Client: The target is a bacterial thioredoxin-like fold domain-containing protein: MKDVILFKLTYCPHCKLALRLQEELFQAHPEWRDIPLQMIDEAEEPELANSYDYYYVPTYYVGGEKVHEGHAEREDIERVFCLAAEEPAAASVNGGQH

The starting antibody Fv, numbered sequentially along its heavy (HC) and light (LC) chains, is: VH: QVQLQESGAGLVKPSETLSLTCGVAGGDRRVTLYSWIRQPPGKGLEWIGEIFDLGYSKYNPSLKSRVTISVDTSKSQFSLKLSSVTAADTAVYYCARALFRADARPSLAYWGQGTLVTVSS VL: DIQMTQSPSILSASVGDRVTITCRASQSTDDDVAWYQQKPGKAPTLVIYDSSKLQSGVPSRFSGTESGTEFTLTISSLQPDDFATYYCQQHDDDSSTFGQGTKLEIK

A model of the two together, with the target as the first chain:
């Protein structure tokens, strides 16, 4: 189980969508609620956000590595939490990283 | 220091398309909210619309059928197109950039100087 | 759509006066307003955000309040530099609206 960091802006529509999709995924995968998740608002913590190499929000890091940057669809967010849980995203990609 | 500058033709013929560009200099290069606002001579401010990041836009319902706002991040520019103009579209046009805050809705902290566009034959 | 109605349209006042400008939303909302100052021939400048918070660099004689659908901008002791036109602005999920403006004139 790896730590997830989400960089966001509270009033960003892309971030609002990502958080809604994330909650839908957690309802389908209740075990993913145990994954450590730190949400960082880049307007609240600009110095911390600037220490990471990203430009667009939302941006997800898993175990210190950037996994997704920018507008996110359900599949993108599912991949983030599959990686963090150390699960394959789908059967056809079960040979992925571990 | 964010600086904004409007550019484009100052005279547009009726029924044609008004086209303006806002150049953005300085400031944080992170995701931002850009707006277009207009002001007919001697009248108040009218919000035209806004674009968040690369393509999430909202428009004034009274103008929505005629308005397109777009962003060119490679040139640090965003633009306004307003189709089928009439004399009622004569105004000073402002571009603006929002300041994002953790505990408040964004507000328009940065404005261009404005450019007059006259719709006349 | 939320409409913003400002009052008064024109306000005559003297240096040193306390003045209040009101903006009313057409329906109840949890939206906050911003207030802008505009001098002739110049772009607007932000004065108040989030209904009551003072923008950086704005003199402390400016203040804002919110009560229900009513929003106010107050200048506690009017200075010569404060004669300008003032606009409120609200945002909702779909659009944004400016009030029609209040011209603050020297008496």
């Amino acid at each position: 189980m790896k730590d997830v960091i989400l960089f966001k802006l509270t009033y960003c529509p892309h971030c609002k969508l990502a958080l809604r999709l994330q909650e839908e995924l957690f309802q389908a995968h209740p075990e993913w609620r145990d994954i450590p998740l730190q949400m960082i608002d880049e307007a609240e913590e600009p110095e911390l956000a600037n220490s990471y190499d990203y430009y667009y929000v939302p941006t997800y890091y898993v175990g210190g590595e950037k996994v997704h940057e920018g507008h996110a669809e359900r599949e993108d967010i599912e991949r983030v939490f599959c990686l963090a849980a150390e699960e394959p995203a789908a059967a056809s990609v079960n040979g992925g990283q571990h | 220091q964010v600086q904004l500058q409007e550019s484009g033709a100052g005279l547009v013929k009726p029924s044609e398309t008004l086209s303006l560009t806002c150049g953005v200099a300085g400031g944080d290069r992170r995701v931002t909210l850009y707006s277009w606002i207009r002001q007919p001579p001697g009248k108040g401010l009218e919000w035209i619309g806004e674009i968040f990041d690369l393509g999430y836009s909202k428009y004034n319902p009274s103008l929505k059928s005629r308005v397109t706002i777009s962003v060119d991040t490679s040139k640090s520019q965003f633009s306004l197109k307003l189709s089928s103009v009439t004399a009622a579209d004569t105004a000073v046009y402002y571009c603006a950039r929002a300041l994002f805050r953790a505990d408040a809705r964004p507000s328009l902290a940065y404005w261009g100087q404005g450019t007059l566009v006259t719709v006349s034959s | 759509d939320i409409q913003m109605t400002q009052s008064p349209s024109i306000l005559s006042a003297s240096v040193g006066d306390r003045v209040t400008i009101t903006c009313r939303a057409s329906q109840s909302t949890d939206d906050d307003v911003a207030w802008y100052q505009q001098k002739p021939g110049k772009a607007p400048t932000l004065v108040i955000y989030d209904s009551s918070k003072l923008q950086s660099g704005v003199p402390s004689r400016f203040s804002g309040t919110e009560s229900g659908t009513e929003f106010t901008l107050t200048i506690s002791s009017l200075q010569p530099d404060d004669f300008a036109t003032y606009y409120c602005q609200q945002h909702d999920d779909d659009s944004s609206t400016f009030g029609q403006g209040t011209k603050l004139e020297i008496k």

Consultant: All structures and binding changes here are computed predictions, not measurements.

Client: Does HC alanine 104 to phenylalanine disrupt association with the target?

Consultant: Yes, predicted association is disrupted. HC Ala104 only grazes target Tyr11, and the mutant cannot be placed reliably. A bulky ring may not fit there.

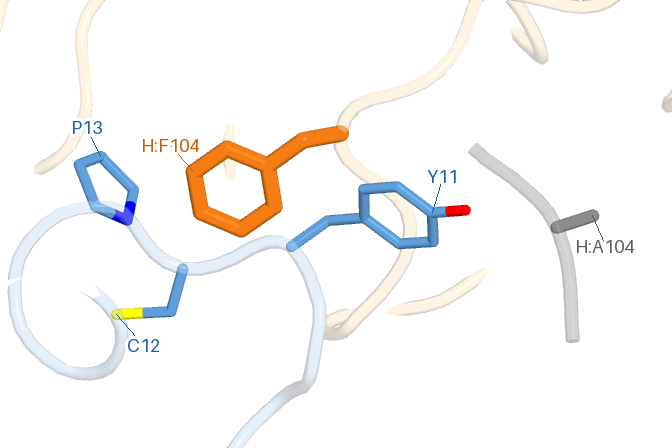
HC alanine 104 to phenylalanine, overlaid on the earlier pose, with the old side chain gray, the new orange, and target Tyr11, Cys12 and Pro13 blue. Throughout, dashed lines are the polar contacts of just the one model drawn; some don't hold up in repeat predictions, and the text doesn't count them.

Client: Does HC leucine 54 to aspartate tighten or loosen the complex?

Consultant: Neither; modelled binding is about the same. Leucine brushes target Tyr56, whereas aspartate rests against it and hydrogen-bonds to target His14. LC Asp93 gains a salt bridge to target Lys16, but HC Phe100 leaves target Tyr11, perhaps offsetting the gains.

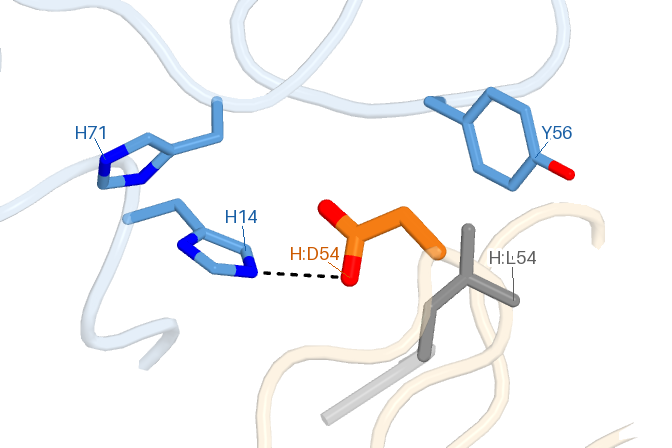
HC leucine 54 to aspartate, near target His14, Tyr56 and His71.

Client: What happens to affinity with HC aspartate 53 to leucine and arginine 101 to histidine?

Consultant: Predicted affinity holds steady. HC Leu53 keeps target Tyr56 and adds His14, while HC His101 retains only a glancing contact with target Ala43. LC Asp93 again pairs with target Lys16, but HC Val31 loses target Val57.

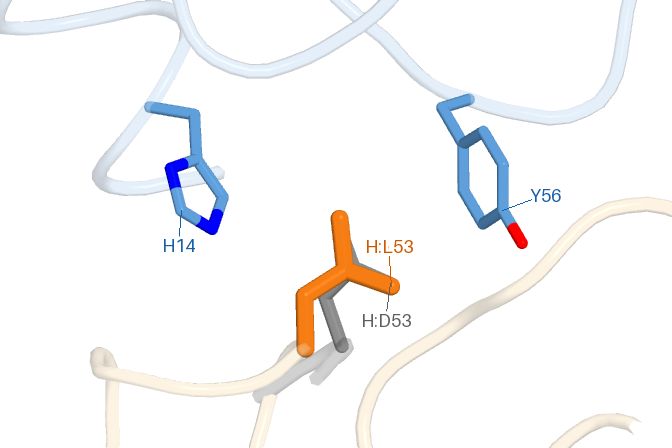
HC aspartate 53 to leucine, beside target His14 and Tyr56.

Client: Do HC arginine 30 to tyrosine and phenylalanine 100 to tryptophan disrupt association?

Consultant: No, predicted association is essentially unaffected. HC Tyr30 preserves the hydrogen bond to target Asn50, trading Ala49 and Tyr54 for Glu42. HC Trp100 still covers target Leu9 and Tyr11 and reaches Cys12. The starting sequence remains the working design.

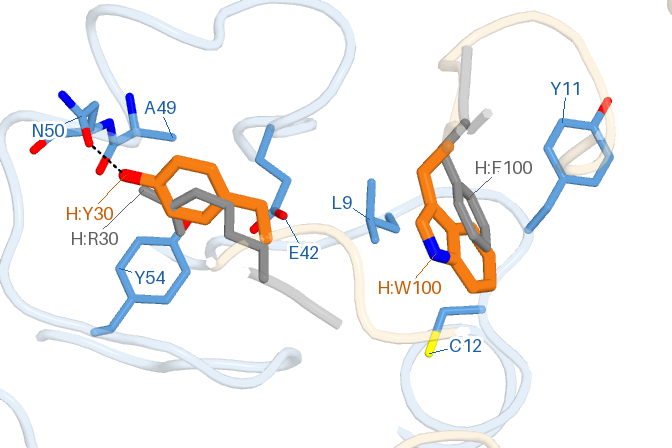
HC arginine 30 to tyrosine and phenylalanine 100 to tryptophan, with target Leu9, Tyr11, Glu42 and Asn50.

Client: Does HC aspartate 28 to serine tighten or loosen the complex?

Consultant: It tightens the modelled complex greatly and enters the working design. Neither residue contacts the target steadily. HC Val31 trades target Val57 for Tyr55, and HC Phe52 loses target Pro13. These contacts don't explain the gain; removing the charge may help the first HC binding loop settle.

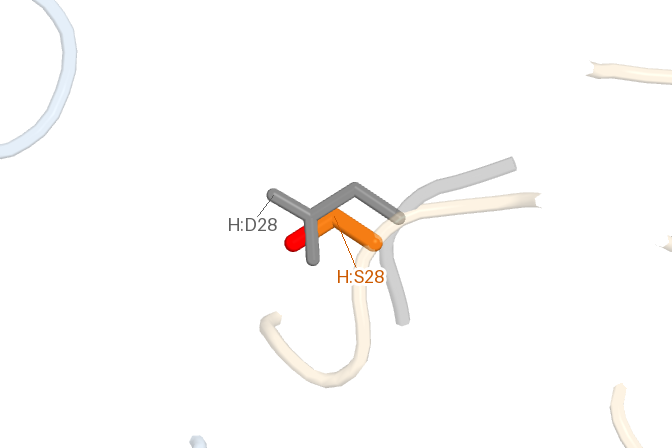
HC aspartate 28 to serine, with no target residue close enough to show.

Client: What happens to affinity with HC arginine 30 to isoleucine and phenylalanine 100 to tyrosine?

Consultant: Predicted affinity falls sharply, with no dependable binding arrangement. In the working design, HC Arg30 forms a salt bridge with target Glu42 and a hydrogen bond with Asn50. Isoleucine's side chain can make neither, though the added hydroxyl at HC 100, beside target Leu9 and Tyr11, may also contribute.

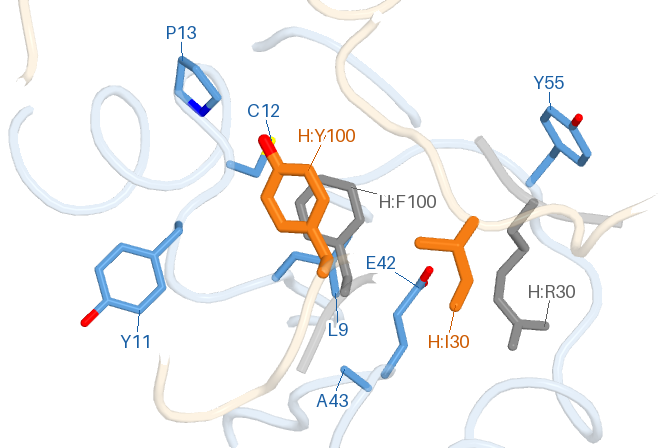
HC arginine 30 to isoleucine and phenylalanine 100 to tyrosine, with target Leu9, Tyr11, Glu42 and Tyr55.

Client: Do HC arginine 101 to valine and aspartate 103 to asparagine disrupt association?

Consultant: Yes, severely, in the prediction. Both positions only skim the target before and after, yet HC Arg30, Val31 and Thr73 all lose their packing against target Tyr55. That suggests an indirect effect, attributable to neither mutation alone.

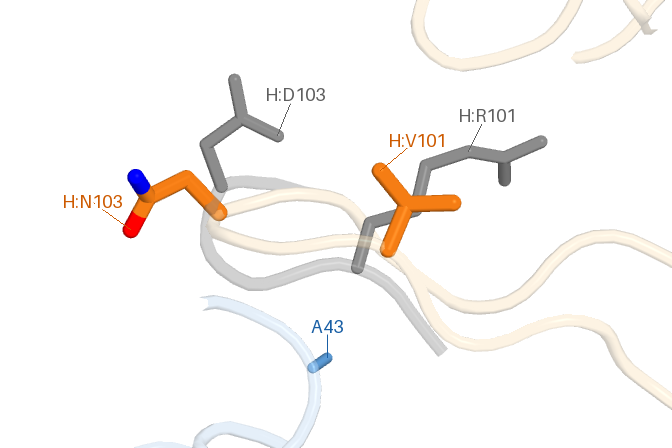
HC arginine 101 to valine and aspartate 103 to asparagine, near target Ala43.

Client: Do HC glycine 55 to glutamate and arginine 105 to proline tighten or loosen the complex?

Consultant: They tighten the modelled complex, and both join the working design. HC Glu55 reaches target His71, where glycine had no steady contact. HC Pro105 stays against target Tyr11 while removing a positive charge near target Lys16. Either the new contact or reduced repulsion could be responsible.

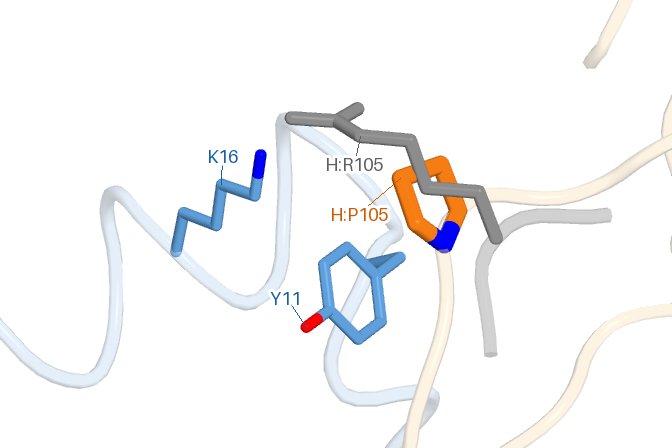
HC arginine 105 to proline, beside target Tyr11 and Lys16.

Client: What happens to affinity with HC alanine 102 to valine and proline 106 to tyrosine?

Consultant: Expected affinity falls steeply, and the mutant's placement is uncertain. HC Ala102 sits against target Glu44, and HC Pro106 grazes target Tyr11. Larger side chains may crowd this surface, or losing proline may reshape the loop.

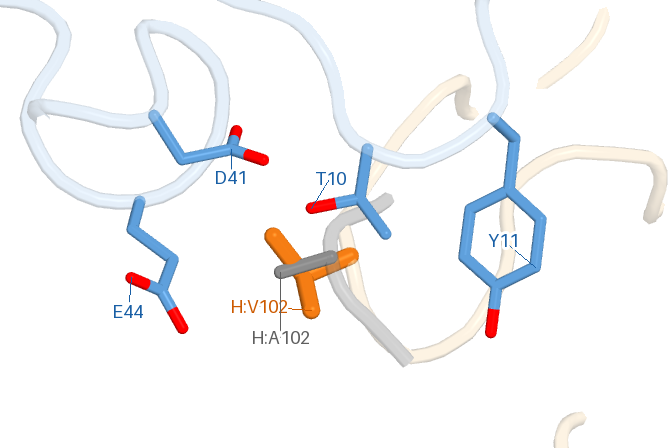
HC alanine 102 to valine, among target Thr10, Tyr11, Asp41 and Glu44.

Client: Do HC phenylalanine 100 to isoleucine and alanine 102 to asparagine disrupt association?

Consultant: Yes, predicted association suffers badly, leaving no trustworthy arrangement. The mutant removes the ring covering target Leu9, Tyr11 and Cys12 and enlarges the residue facing target Glu44. Either could spoil the fit.

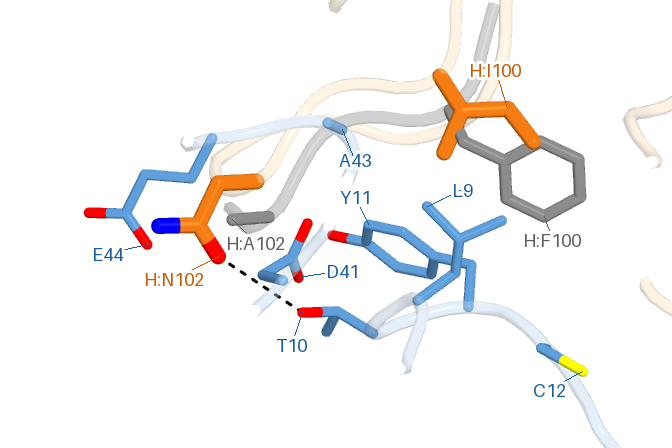
HC phenylalanine 100 to isoleucine and alanine 102 to asparagine, with target Leu9, Tyr11, Cys12 and Glu44.

Client: Does HC aspartate 53 to phenylalanine tighten or loosen the complex?

Consultant: It loosens the modelled complex. The ring adds target Val57 and Gly70 but sacrifices a hydrogen bond to His14, and HC Glu55 loses target His71. Since leucine was tolerated here in an earlier pair, bulk may matter alongside lost polarity.

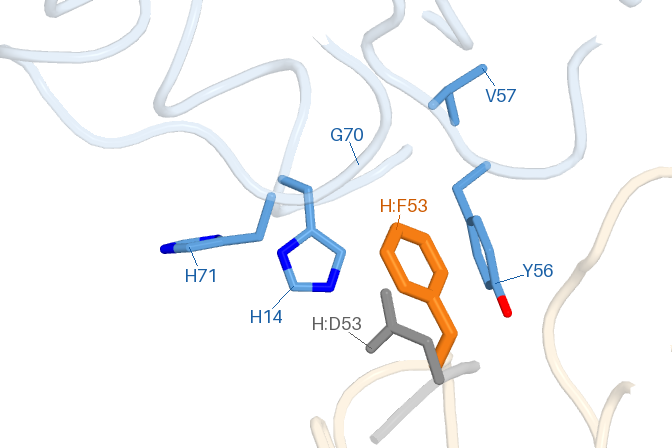
HC aspartate 53 to phenylalanine, among target His14, Tyr56, Val57, Gly70 and His71.

Client: What happens to affinity when HC leucine 54 to aspartate is introduced into the current working design?

Consultant: Predicted affinity falls sharply. HC Asp54 again hydrogen-bonds to target His14, but now HC Asp53 loses its hold on that histidine. With HC Glu55 present, three consecutive acids may repel one another, which could explain why the same mutation was neutral earlier.

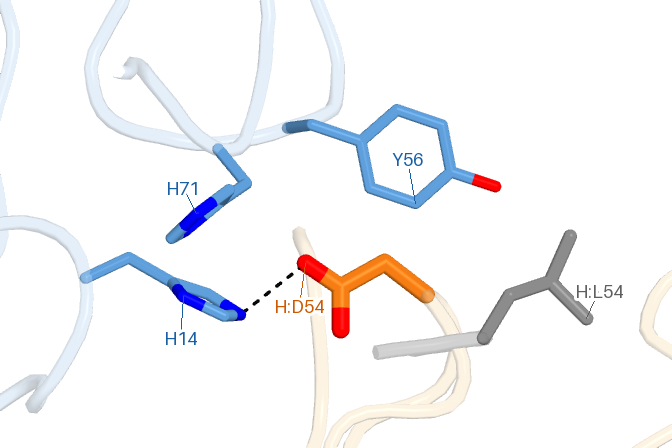
HC leucine 54 to aspartate, beside target His14, Tyr56 and His71.

Client: Do HC phenylalanine 100 to tyrosine and alanine 102 to aspartate disrupt association?

Consultant: Yes, computed association is disrupted. HC Tyr100 keeps the contacts with target Leu9, Tyr11 and Cys12, while HC Asp102 puts a negative charge against target Glu44. Repulsion is plausible, though the mutations aren't separated.

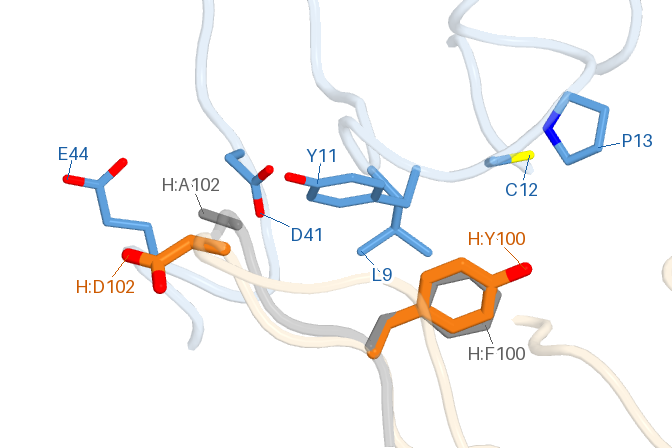
HC phenylalanine 100 to tyrosine and alanine 102 to aspartate, with target Leu9, Tyr11, Asp41 and Glu44.

Client: Do HC arginine 29 to isoleucine and aspartate 103 to tyrosine tighten or loosen the complex?

Consultant: They loosen the modelled complex greatly, and no reliable placement emerges. HC Arg29 only brushes target Tyr55, as HC Asp103 does target Tyr11, so direct contacts don't explain the loss.

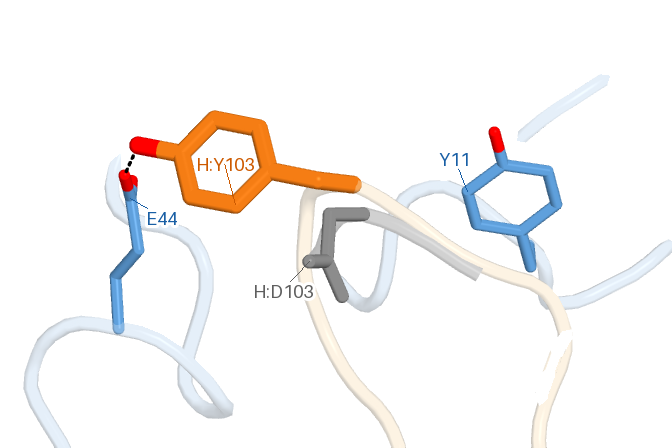
HC aspartate 103 to tyrosine, near target Tyr11 and Glu44.

Client: What happens to affinity with HC alanine 104 to serine and proline 105 to glutamate?

Consultant: Predicted affinity rises, and both mutations are kept. HC Glu105 stays against target Tyr11 and forms a salt bridge with Lys16. HC Ser104 still grazes target Tyr11, and HC Arg29 gains target Asn50. Charge pairing is a likely reason, although serine may contribute.

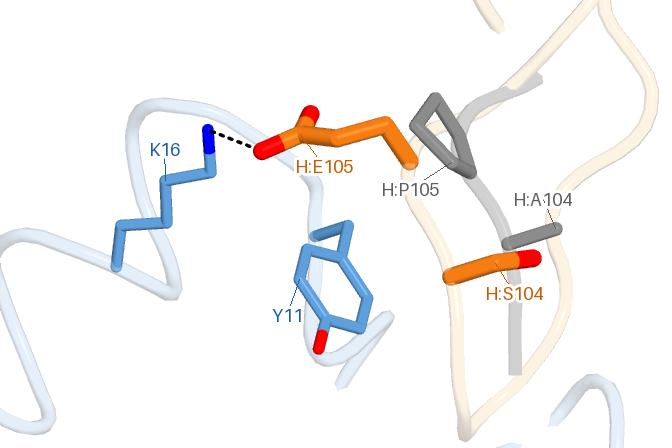
HC alanine 104 to serine and proline 105 to glutamate, beside target Tyr11 and Lys16.

Client: Which design ranks best overall?

Consultant: The one carrying HC Ser28, Glu55, Ser104 and Glu105. Its interface is confidently modelled, and its predicted binding is far better than the starting design's: VH: QVQLQESGAGLVKPSETLSLTCGVAGGSRRVTLYSWIRQPPGKGLEWIGEIFDLEYSKYNPSLKSRVTISVDTSKSQFSLKLSSVTAADTAVYYCARALFRADSEPSLAYWGQGTLVTVSS VL: DIQMTQSPSILSASVGDRVTITCRASQSTDDDVAWYQQKPGKAPTLVIYDSSKLQSGVPSRFSGTESGTEFTLTISSLQPDDFATYYCQQHDDDSSTFGQGTKLEIK

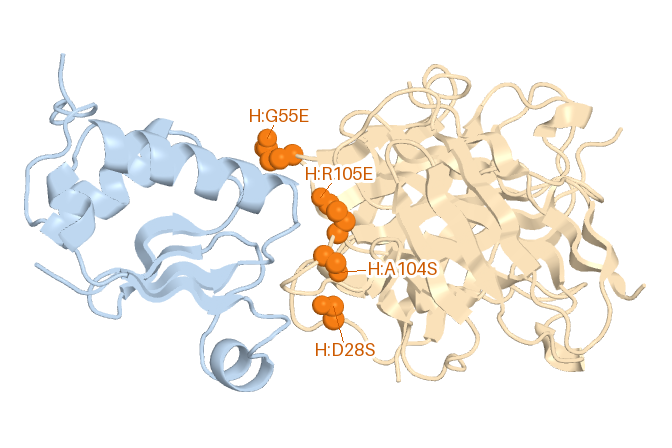
The final complex, with the target pale blue, the binder pale orange, and side chains differing from the start as orange spheres.

Client: What does this target want from a binder?

Consultant: The predictions favor an aromatic ring at HC 100 against target Leu9, Tyr11 and Cys12, and a hydrogen-bonding side chain at HC 30, where arginine engages target Asn50 and Glu42. HC Val31 supplies nonpolar packing against target Tyr55 and Tyr56, while HC Phe52 and Asp53 meet target His14.

Around that core, they favor serine over aspartate at HC 28, the only gain traced to a single mutation. Paired mutations support glutamate at HC 105 facing target Lys16, glutamate at HC 55 near target His71, and small residues at HC 102 and 104.

They argue against phenylalanine at HC 53 or 104, like charges facing target Lys16 or Glu44, and three acids across HC 53 to 55. They also favor keeping HC Arg29, Arg101 and Asp103 unless there is evidence for a replacement, since even lightly contacting residues may support the fit.